Researcher: The target is a ChrR-like cupin domain-containing protein from Pseudomonadota.

Target sequence: MILERQQDRQWAETAIPGMRLAAVWSANADGSYFVRFDEGARFPLHDHDGWEQILMLSGRIRFGEIELSAGDTLLLQQGEQHDAQALSDATFFVAHRGNITLLD

Starting minibinder sequence: GRRLELRQTGPDEFQYAGLRIRFRDGRVEVEPDPDDPDAPVFDELSEAVQEELRRRVRATAEMYADDPERFARHAGIYAQFSFQPLIDADLAQ

Predicted starting complex, target first:
């Protein structure tokens, strides 16, 4: 059992401007984390070697051609590619199996 | 790309990409570790990326200065999504 309370959540910077992460757990290539994007932040095109489950918590994000807002979910499967761009300040949760590979 | 793993080498000590991360008395030390099997990867990085990687690893680990066990549970996320992209971008040049 792993409990991560919201008041203990800490945001680490990433190599991507305007993007921060807050980890929940990790084992090998699997895990879950939260993402915070500043408006206009962009994650480049990338590939998936497993699956990625997204739950939007706040704001709006364009994932490839699809816009997500709070409460929406998106499952990305092995071999699917997309980019992401924040249309507002936004936060979402990710659970995943496997790595991503940047293509840009 | 060369996927690098963050390894726990003791209850308060870790290795990543040629760096040793050590938790001591509520403080975090991050130093090059020539005994890390990935030390050649670190040496291949540009000096600017060496400095930025060390800074980022330290800043992230300092969030857990009093809790290396929690760092151990979280560190793989940061390795995959915060640290590895710096390495991959530099080595692709």
């Amino acid at each position: 059992m792993i409990l991560e309370r919201q008041q203990d959540r800490q945001w680490a910077e990433t190599a991507i401007p305007g993007m921060r992460l807050a980890a929940v757990w990790s084992a090998n290539a699997d895990g879950s984390y939260f993402v915070r994007f500043d408006e206009g932040a962009r994650f480049p095109l990338h590939d998936h070697d497993g699956w990625e489950q997204i739950l939007m918590l706040s704001g709006r994000i364009r994932f490839g051609e699809i816009e997500l807002s709070a409460g929406d979910t998106l499952l990305l499967q092995q071999g699917e590619q997309h980019d992401a761009q924040a249309l507002s300040d936004a936060t979402f949760f990710v659970a995943h199996r496997g790595n991503i590979t940047l293509l840009d | 790309g060369r996927r690098l793993e963050l390894r726990q080498t003791g209850p308060d000590e870790f290795q990543y990409a040629g760096l040793r991360i050590r938790f001591r008395d509520g403080r975090v030390e991050v130093e090059p570790d020539p005994d890390d099997p990935d030390a050649p990867v670190f040496d291949e990085l540009s000096e600017a990326v060496q400095e930025e990687l060390r800074r980022r690893v330290r800043a992230t680990a300092e969030m857990y200065a009093d809790d290396p066990e929690r760092f151990a549970r979280h560190a793989g996320i940061y390795a995959q999504f915060s640290f590895q992209p710096l390495i991959d971008a530099d080595l692709a040049q």

Modeller: Every structure and binding outcome here comes from prediction, not measurement.

Researcher: What does S to Y at position 82 of the binder do?

Modeller: Predicted affinity falls sharply. The serine, in helix 3, hydrogen-bonds to the backbone of target E13, whereas with tyrosine the binder cannot be placed reliably. The ring is probably too bulky for a site so close to the target's main chain. The starting design remains the template, the best so far, on which each variant is built.

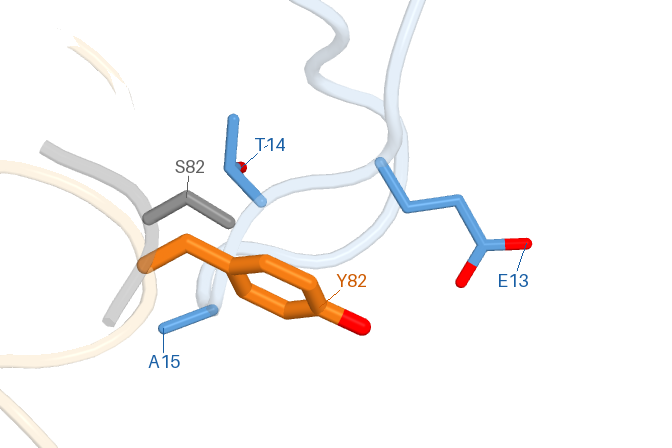
S to Y at position 82, with the old side chain gray, the new one orange, and target E13, T14 and A15 blue. Dashes in these pictures mark polar contacts in a single prediction; a bond that most other predictions lack is treated as absent in the text.

Researcher: And I to G at position 77?

Modeller: It is predicted to be neutral, so the template keeps isoleucine. That helix 3 side chain rests against target A23, S26, G31 and Y33, while glycine only grazes S26. Binder F81 and P85 gain contacts with target A15, which may offset the losses here and elsewhere.

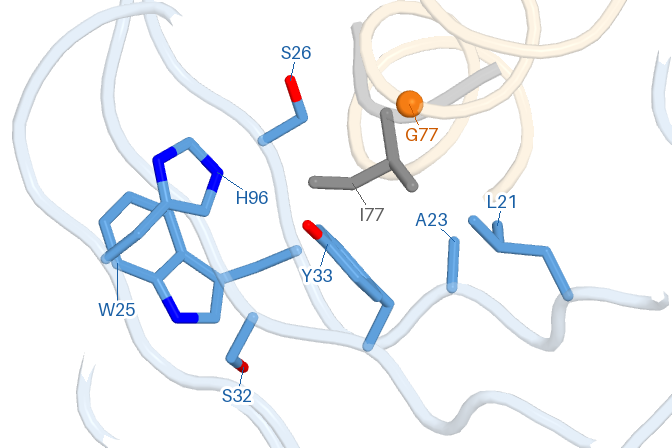
I to G at position 77, with target A23, S26 and Y33.

Researcher: What about M to I at position 63?

Modeller: The variant is expected to be a weaker binder. Methionine reaches from helix 2 across target Q10, W11 and A12. With isoleucine, the binder docks differently and this residue meets target T101 instead. A shorter, branched side chain may fit the original site poorly.

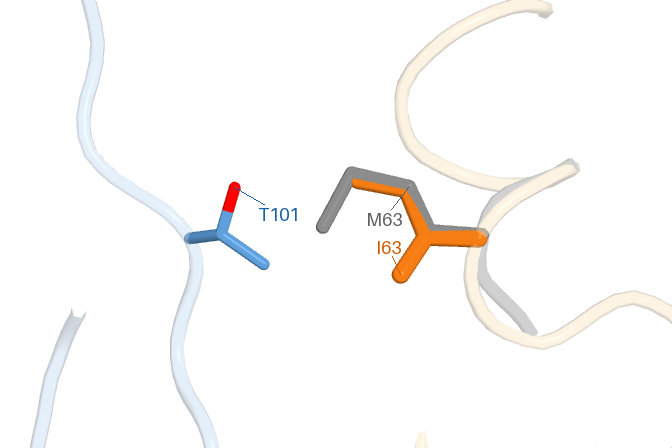
M to I at position 63, with the old binder overlaid on the new pose beside target T101.

Researcher: And M to S at position 63?

Modeller: That is computed to be unfavorable. Serine makes no lasting contact with the target, presumably lacking the reach to cover Q10 through A12. Binder R73 also loses its salt bridge to target E4.

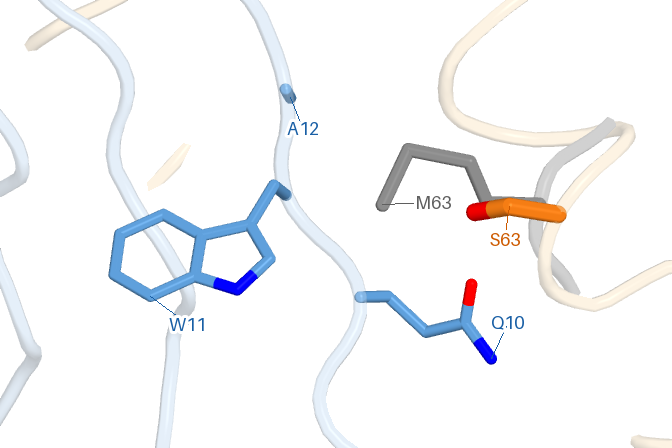
M to S at position 63, with target Q10, W11 and A12.

Researcher: How does R to K at position 3 fare?

Modeller: Predicted affinity is essentially unchanged. Either long, positive side chain in this binder loop leans on target N99. Lysine adds a hydrogen bond to the backbone of target I100 without evident benefit, and arginine stays.

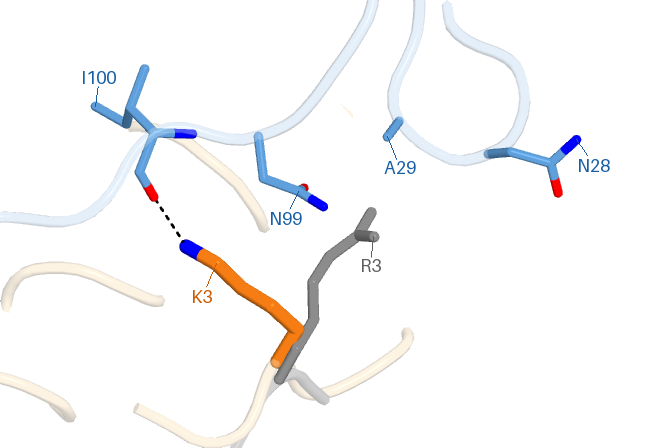
R to K at position 3, with target N99 and I100.

Researcher: What happens with F to P at position 81?

Modeller: It is predicted to be strongly deleterious. Phenylalanine nestles among target L21, Y33, H96 and I100, and the proline variant has no dependable binding arrangement. Proline removes the aromatic surface and may also distort helix 3, since it cannot donate a backbone hydrogen bond.

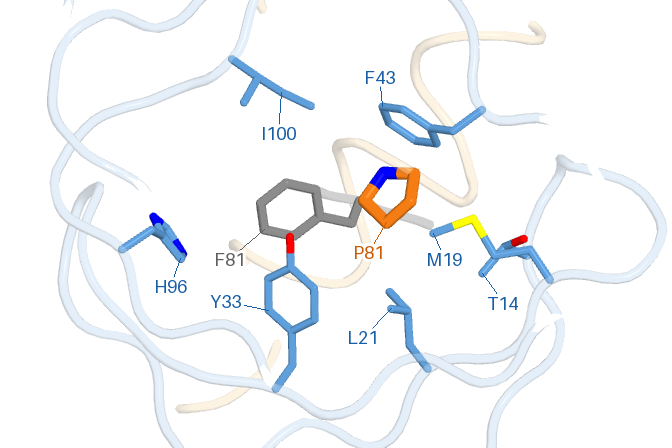
F to P at position 81, with target L21, Y33, H96 and I100.

Researcher: And M to T at position 63?

Modeller: It comes out far behind in the prediction. Methionine's fit against target Q10, W11 and A12 gives way to an uncertain placement of the whole binder. Threonine is short, polar and branched near the backbone, so it may combine the drawbacks of serine and isoleucine.

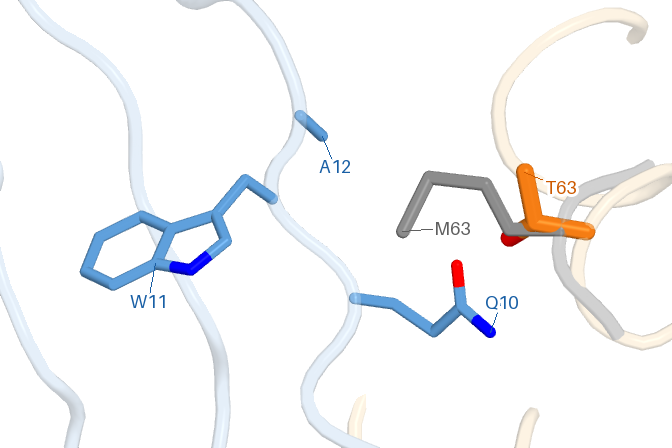
M to T at position 63, with target Q10, W11 and A12.

Researcher: What does R to H at position 70 do?

Modeller: Predicted affinity falls steeply. From helix 3, arginine forms a salt bridge with target E4 and a hydrogen bond to the backbone of D8. No convincing complex emerges with histidine, which is shorter, mostly uncharged and probably unable to replace those links.

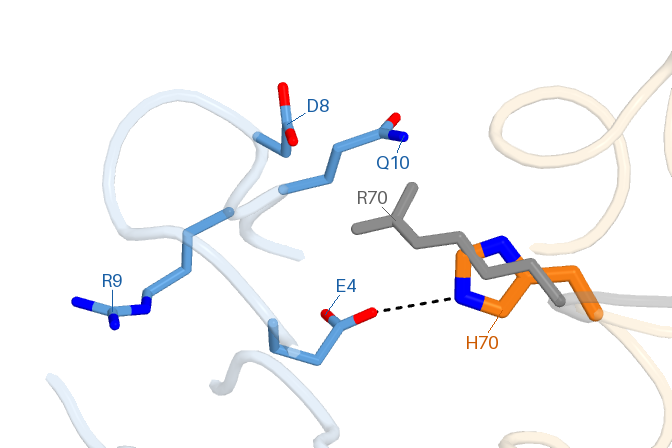
R to H at position 70, with target E4 and D8.

Researcher: And H to Q at position 74?

Modeller: The substitution is predicted to be beneficial. Like histidine, glutamine at this helix 3 site hydrogen-bonds to target E4 and the backbone of V24, but it also bonds to the backbone of A23. Its flexible amide, both donor and acceptor, seems well matched to this exposed strand. Q74 enters the template.

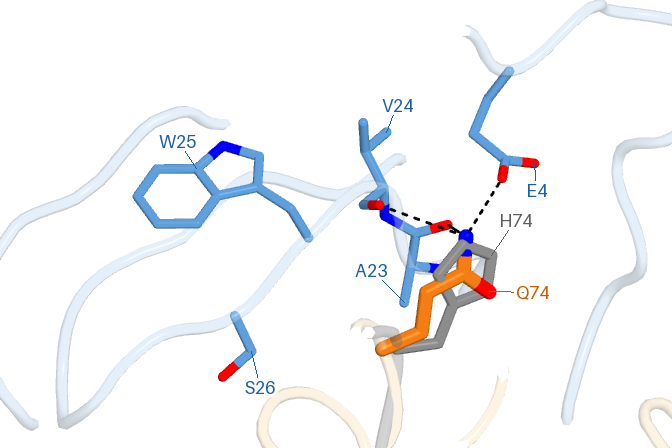
H to Q at position 74, with target E4, A23 and V24.

Researcher: How about I to V at position 77?

Modeller: It comes out behind in the prediction. Valine retains target A23 and Y33 but gives up S26 and G31, and binder Q80 loses its hydrogen bond to target N99. Yet glycine removes more and is tolerated on the earlier template, so the contacts do not readily explain this result.

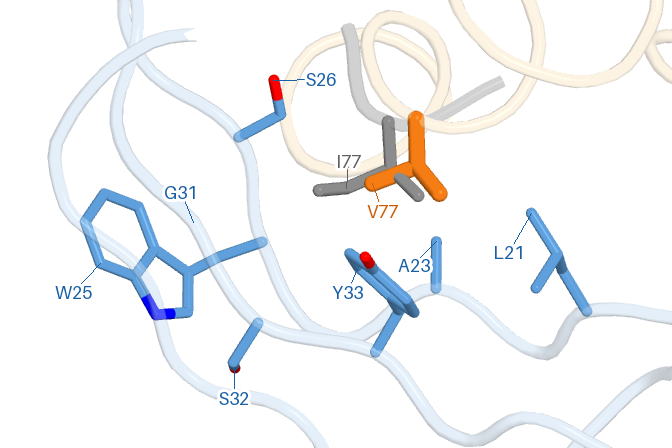
I to V at position 77, with target A23, S26, G31 and Y33.

Researcher: And T to I at position 60?

Modeller: It comes out about level in the prediction. Threonine in helix 2 only brushes target A12, while isoleucine settles against it. Gains elsewhere come with losses, including the salt bridge from binder R55 to target E13, and these may cancel. The template keeps threonine.

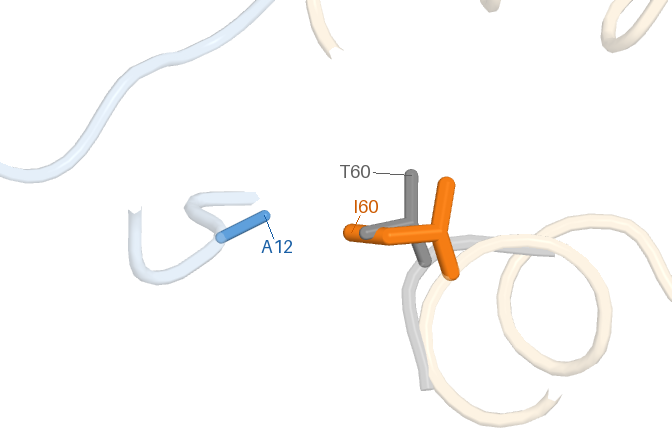
T to I at position 60, with target A12.

Researcher: What about M to E at position 63?

Modeller: That is computed to be highly unfavorable. The binder has no well-defined position with glutamate, which would put a charge where methionine lies against target Q10, W11 and A12. Together, the substitutions here suggest a need for a long, unbranched, nonpolar side chain.

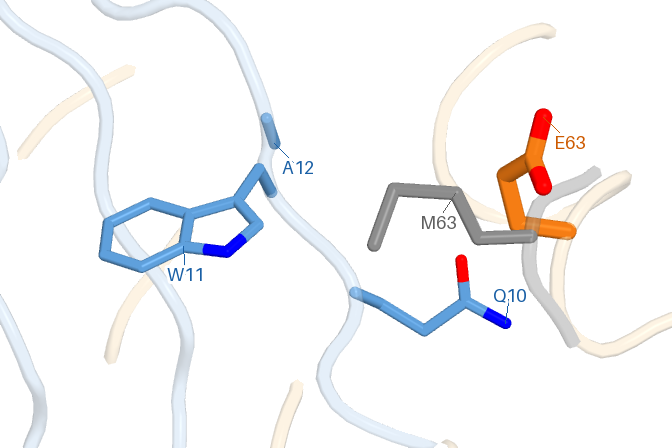
M to E at position 63, with target Q10, W11 and A12.

Researcher: And F to V at position 81?

Modeller: This variant is expected to be a much weaker binder. The template's ring contacts target Y33, H96 and I100, while valine yields no trustworthy docking. Being hydrophobic is apparently insufficient, and the ring's size and flat shape probably matter.

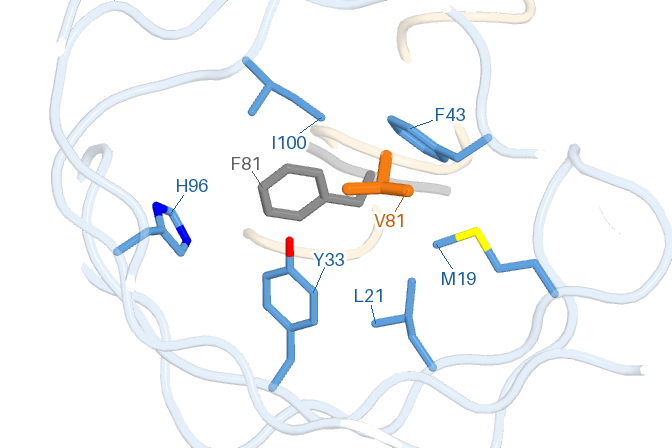
F to V at position 81, with target Y33, H96 and I100.

Researcher: What does P to I at position 85 do?

Modeller: Predicted affinity rises. Proline scarcely reaches target L102, whereas isoleucine engages I16, F43 and L102. Covering this hydrophobic patch seems to outweigh the lost links from binder R55 and S82 to target E13, and removing proline may also steady helix 3. I85 joins Q74 in the template.

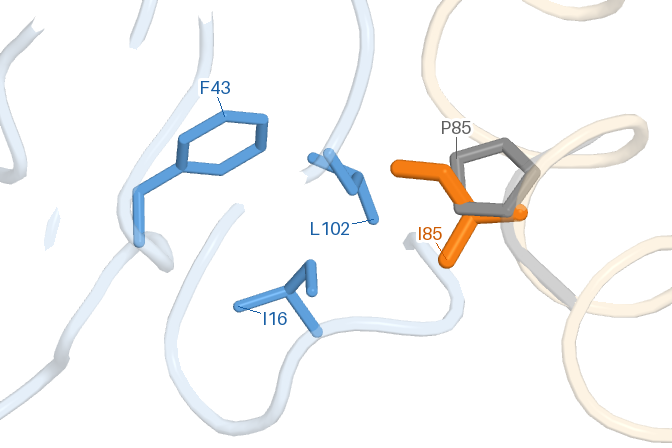
P to I at position 85, with target I16, F43 and L102.

Researcher: And R to M at position 56?

Modeller: It comes out ahead in the prediction. Arginine in helix 2 hydrogen-bonds to the backbone of target T14, while methionine lies against T14 and A15. These small residues may suit a nonpolar cover, which avoids the cost of stripping water from a charge. M56 is carried forward too.

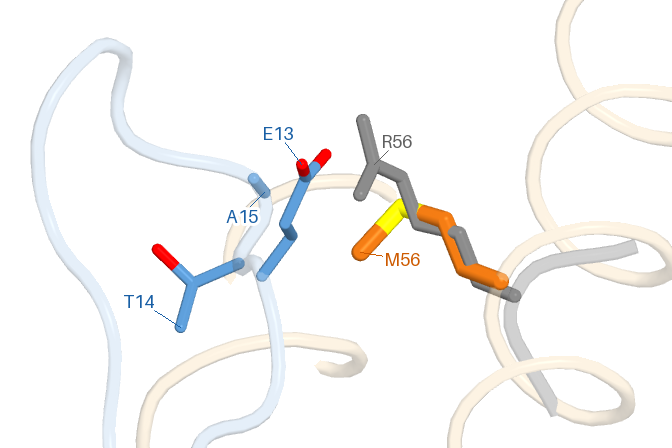
R to M at position 56, with target T14 and A15.

Researcher: How does S to I at position 82 fare?

Modeller: It is predicted to be deleterious. In this template, serine touches target T14 and hydrogen-bonds to the backbone of A15. Isoleucine keeps T14 and reaches target L21 but loses that bond, and binder I85 parts from target I16. The added bulk may disturb the neighboring fit.

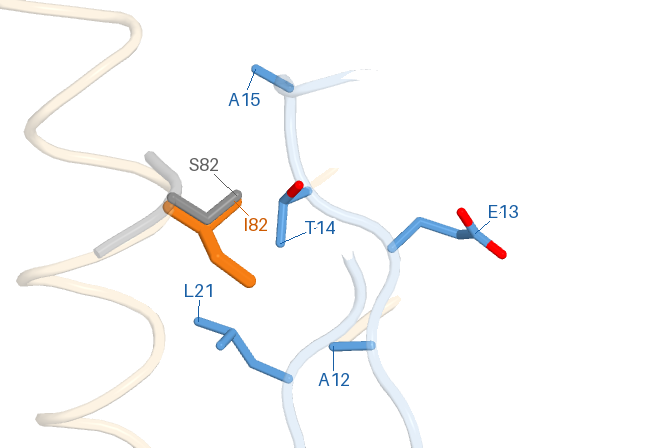
S to I at position 82, with target T14, A15 and L21.

Researcher: And Q to I at position 74?

Modeller: Predicted affinity falls. Isoleucine sits against target A23, V24 and W25, but cannot make glutamine's hydrogen bonds to E4 and the strand backbone. Binder R70 and R73 lose polar contacts as well, suggesting that this region depends on a polar network.

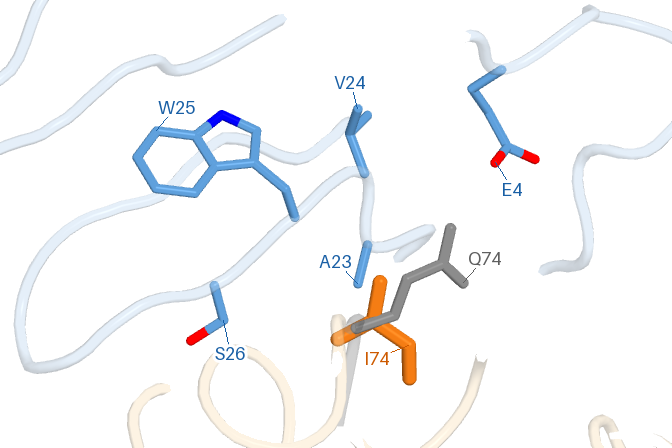
Q to I at position 74, with target E4, A23, V24 and W25.

Researcher: What about M to N at position 56?

Modeller: It is computed to be unfavorable. Methionine covers target T14 and A15, while asparagine finds no consistent partner. It is probably too short and polar to take over that role.

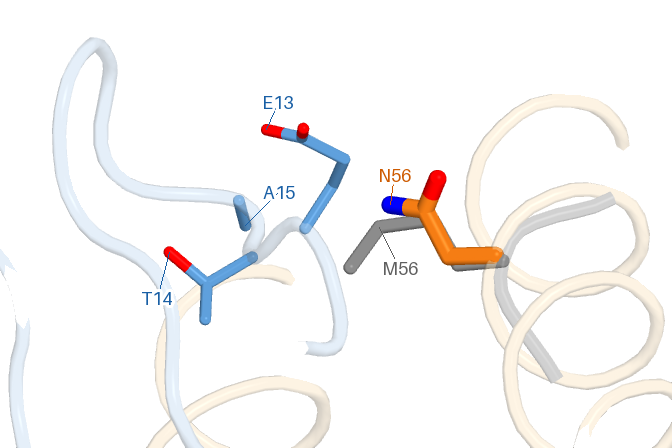
M to N at position 56, with target T14 and A15.

Researcher: And S to H at position 82?

Modeller: The variant is expected to be a far weaker binder. Histidine preserves serine's contacts with target T14 and A15 and adds a hydrogen bond to the backbone of E13. However, binder M56 loses target T14 and A15, and binder M63 loses target W11. The ring may push helix 2 away, consistent with crowding by tyrosine and isoleucine here.

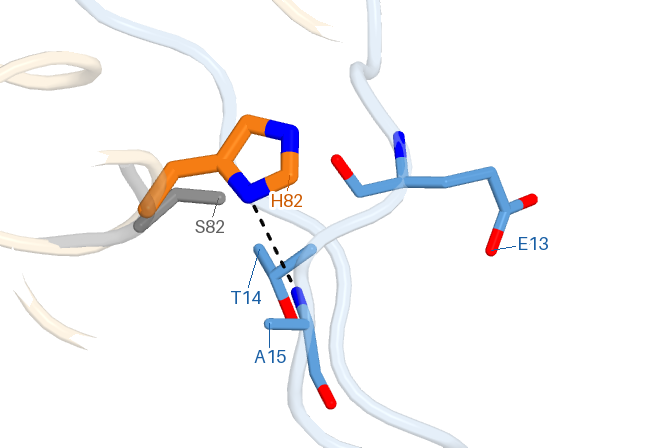
S to H at position 82, with target E13, T14 and A15.

Researcher: Which design is best overall?

Modeller: The template carrying H to Q at position 74, P to I at position 85 and R to M at position 56. It comes out far ahead of the start in the prediction, with a confidently modelled interface.

Final sequence: GRRLELRQTGPDEFQYAGLRIRFRDGRVEVEPDPDDPDAPVFDELSEAVQEELRRMVRATAEMYADDPERFARQAGIYAQFSFQILIDADLAQ

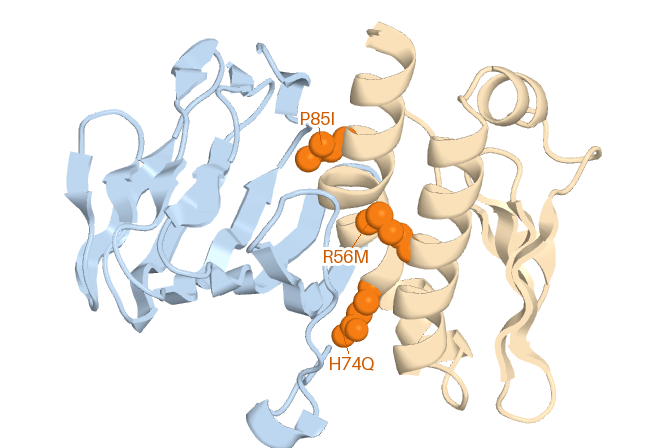
The final complex, with the target pale blue, the binder pale orange, and side chains that differ from the start as orange spheres.

Researcher: What does this target want from a binder?

Modeller: The predictions favor nonpolar packing beside a polar network, supplied by helices 2 and 3. Helix 2 does best with long, flexible methionines, M56 against target T14 and A15, and M63 against target Q10 through A12. In helix 3, they favor aromatic F81 against target Y33, H96 and I100, and hydrophobic I85 against target I16, F43 and L102. Around target E4 and the nearby backbone, they prefer a long, positive side chain at binder position 70 and an amide at 74. Binder position 82 does best with a small, hydrogen-bonding serine.

On the binder, the predictions disfavor bulk at 82, loss of the ring at 81, and short, branched or acidic residues at 63, along with asparagine at 56, histidine at 70, isoleucine at 74 and valine at 77. Binder R73, Y78 and Q80 also contact the target, but no variant tests their preferences.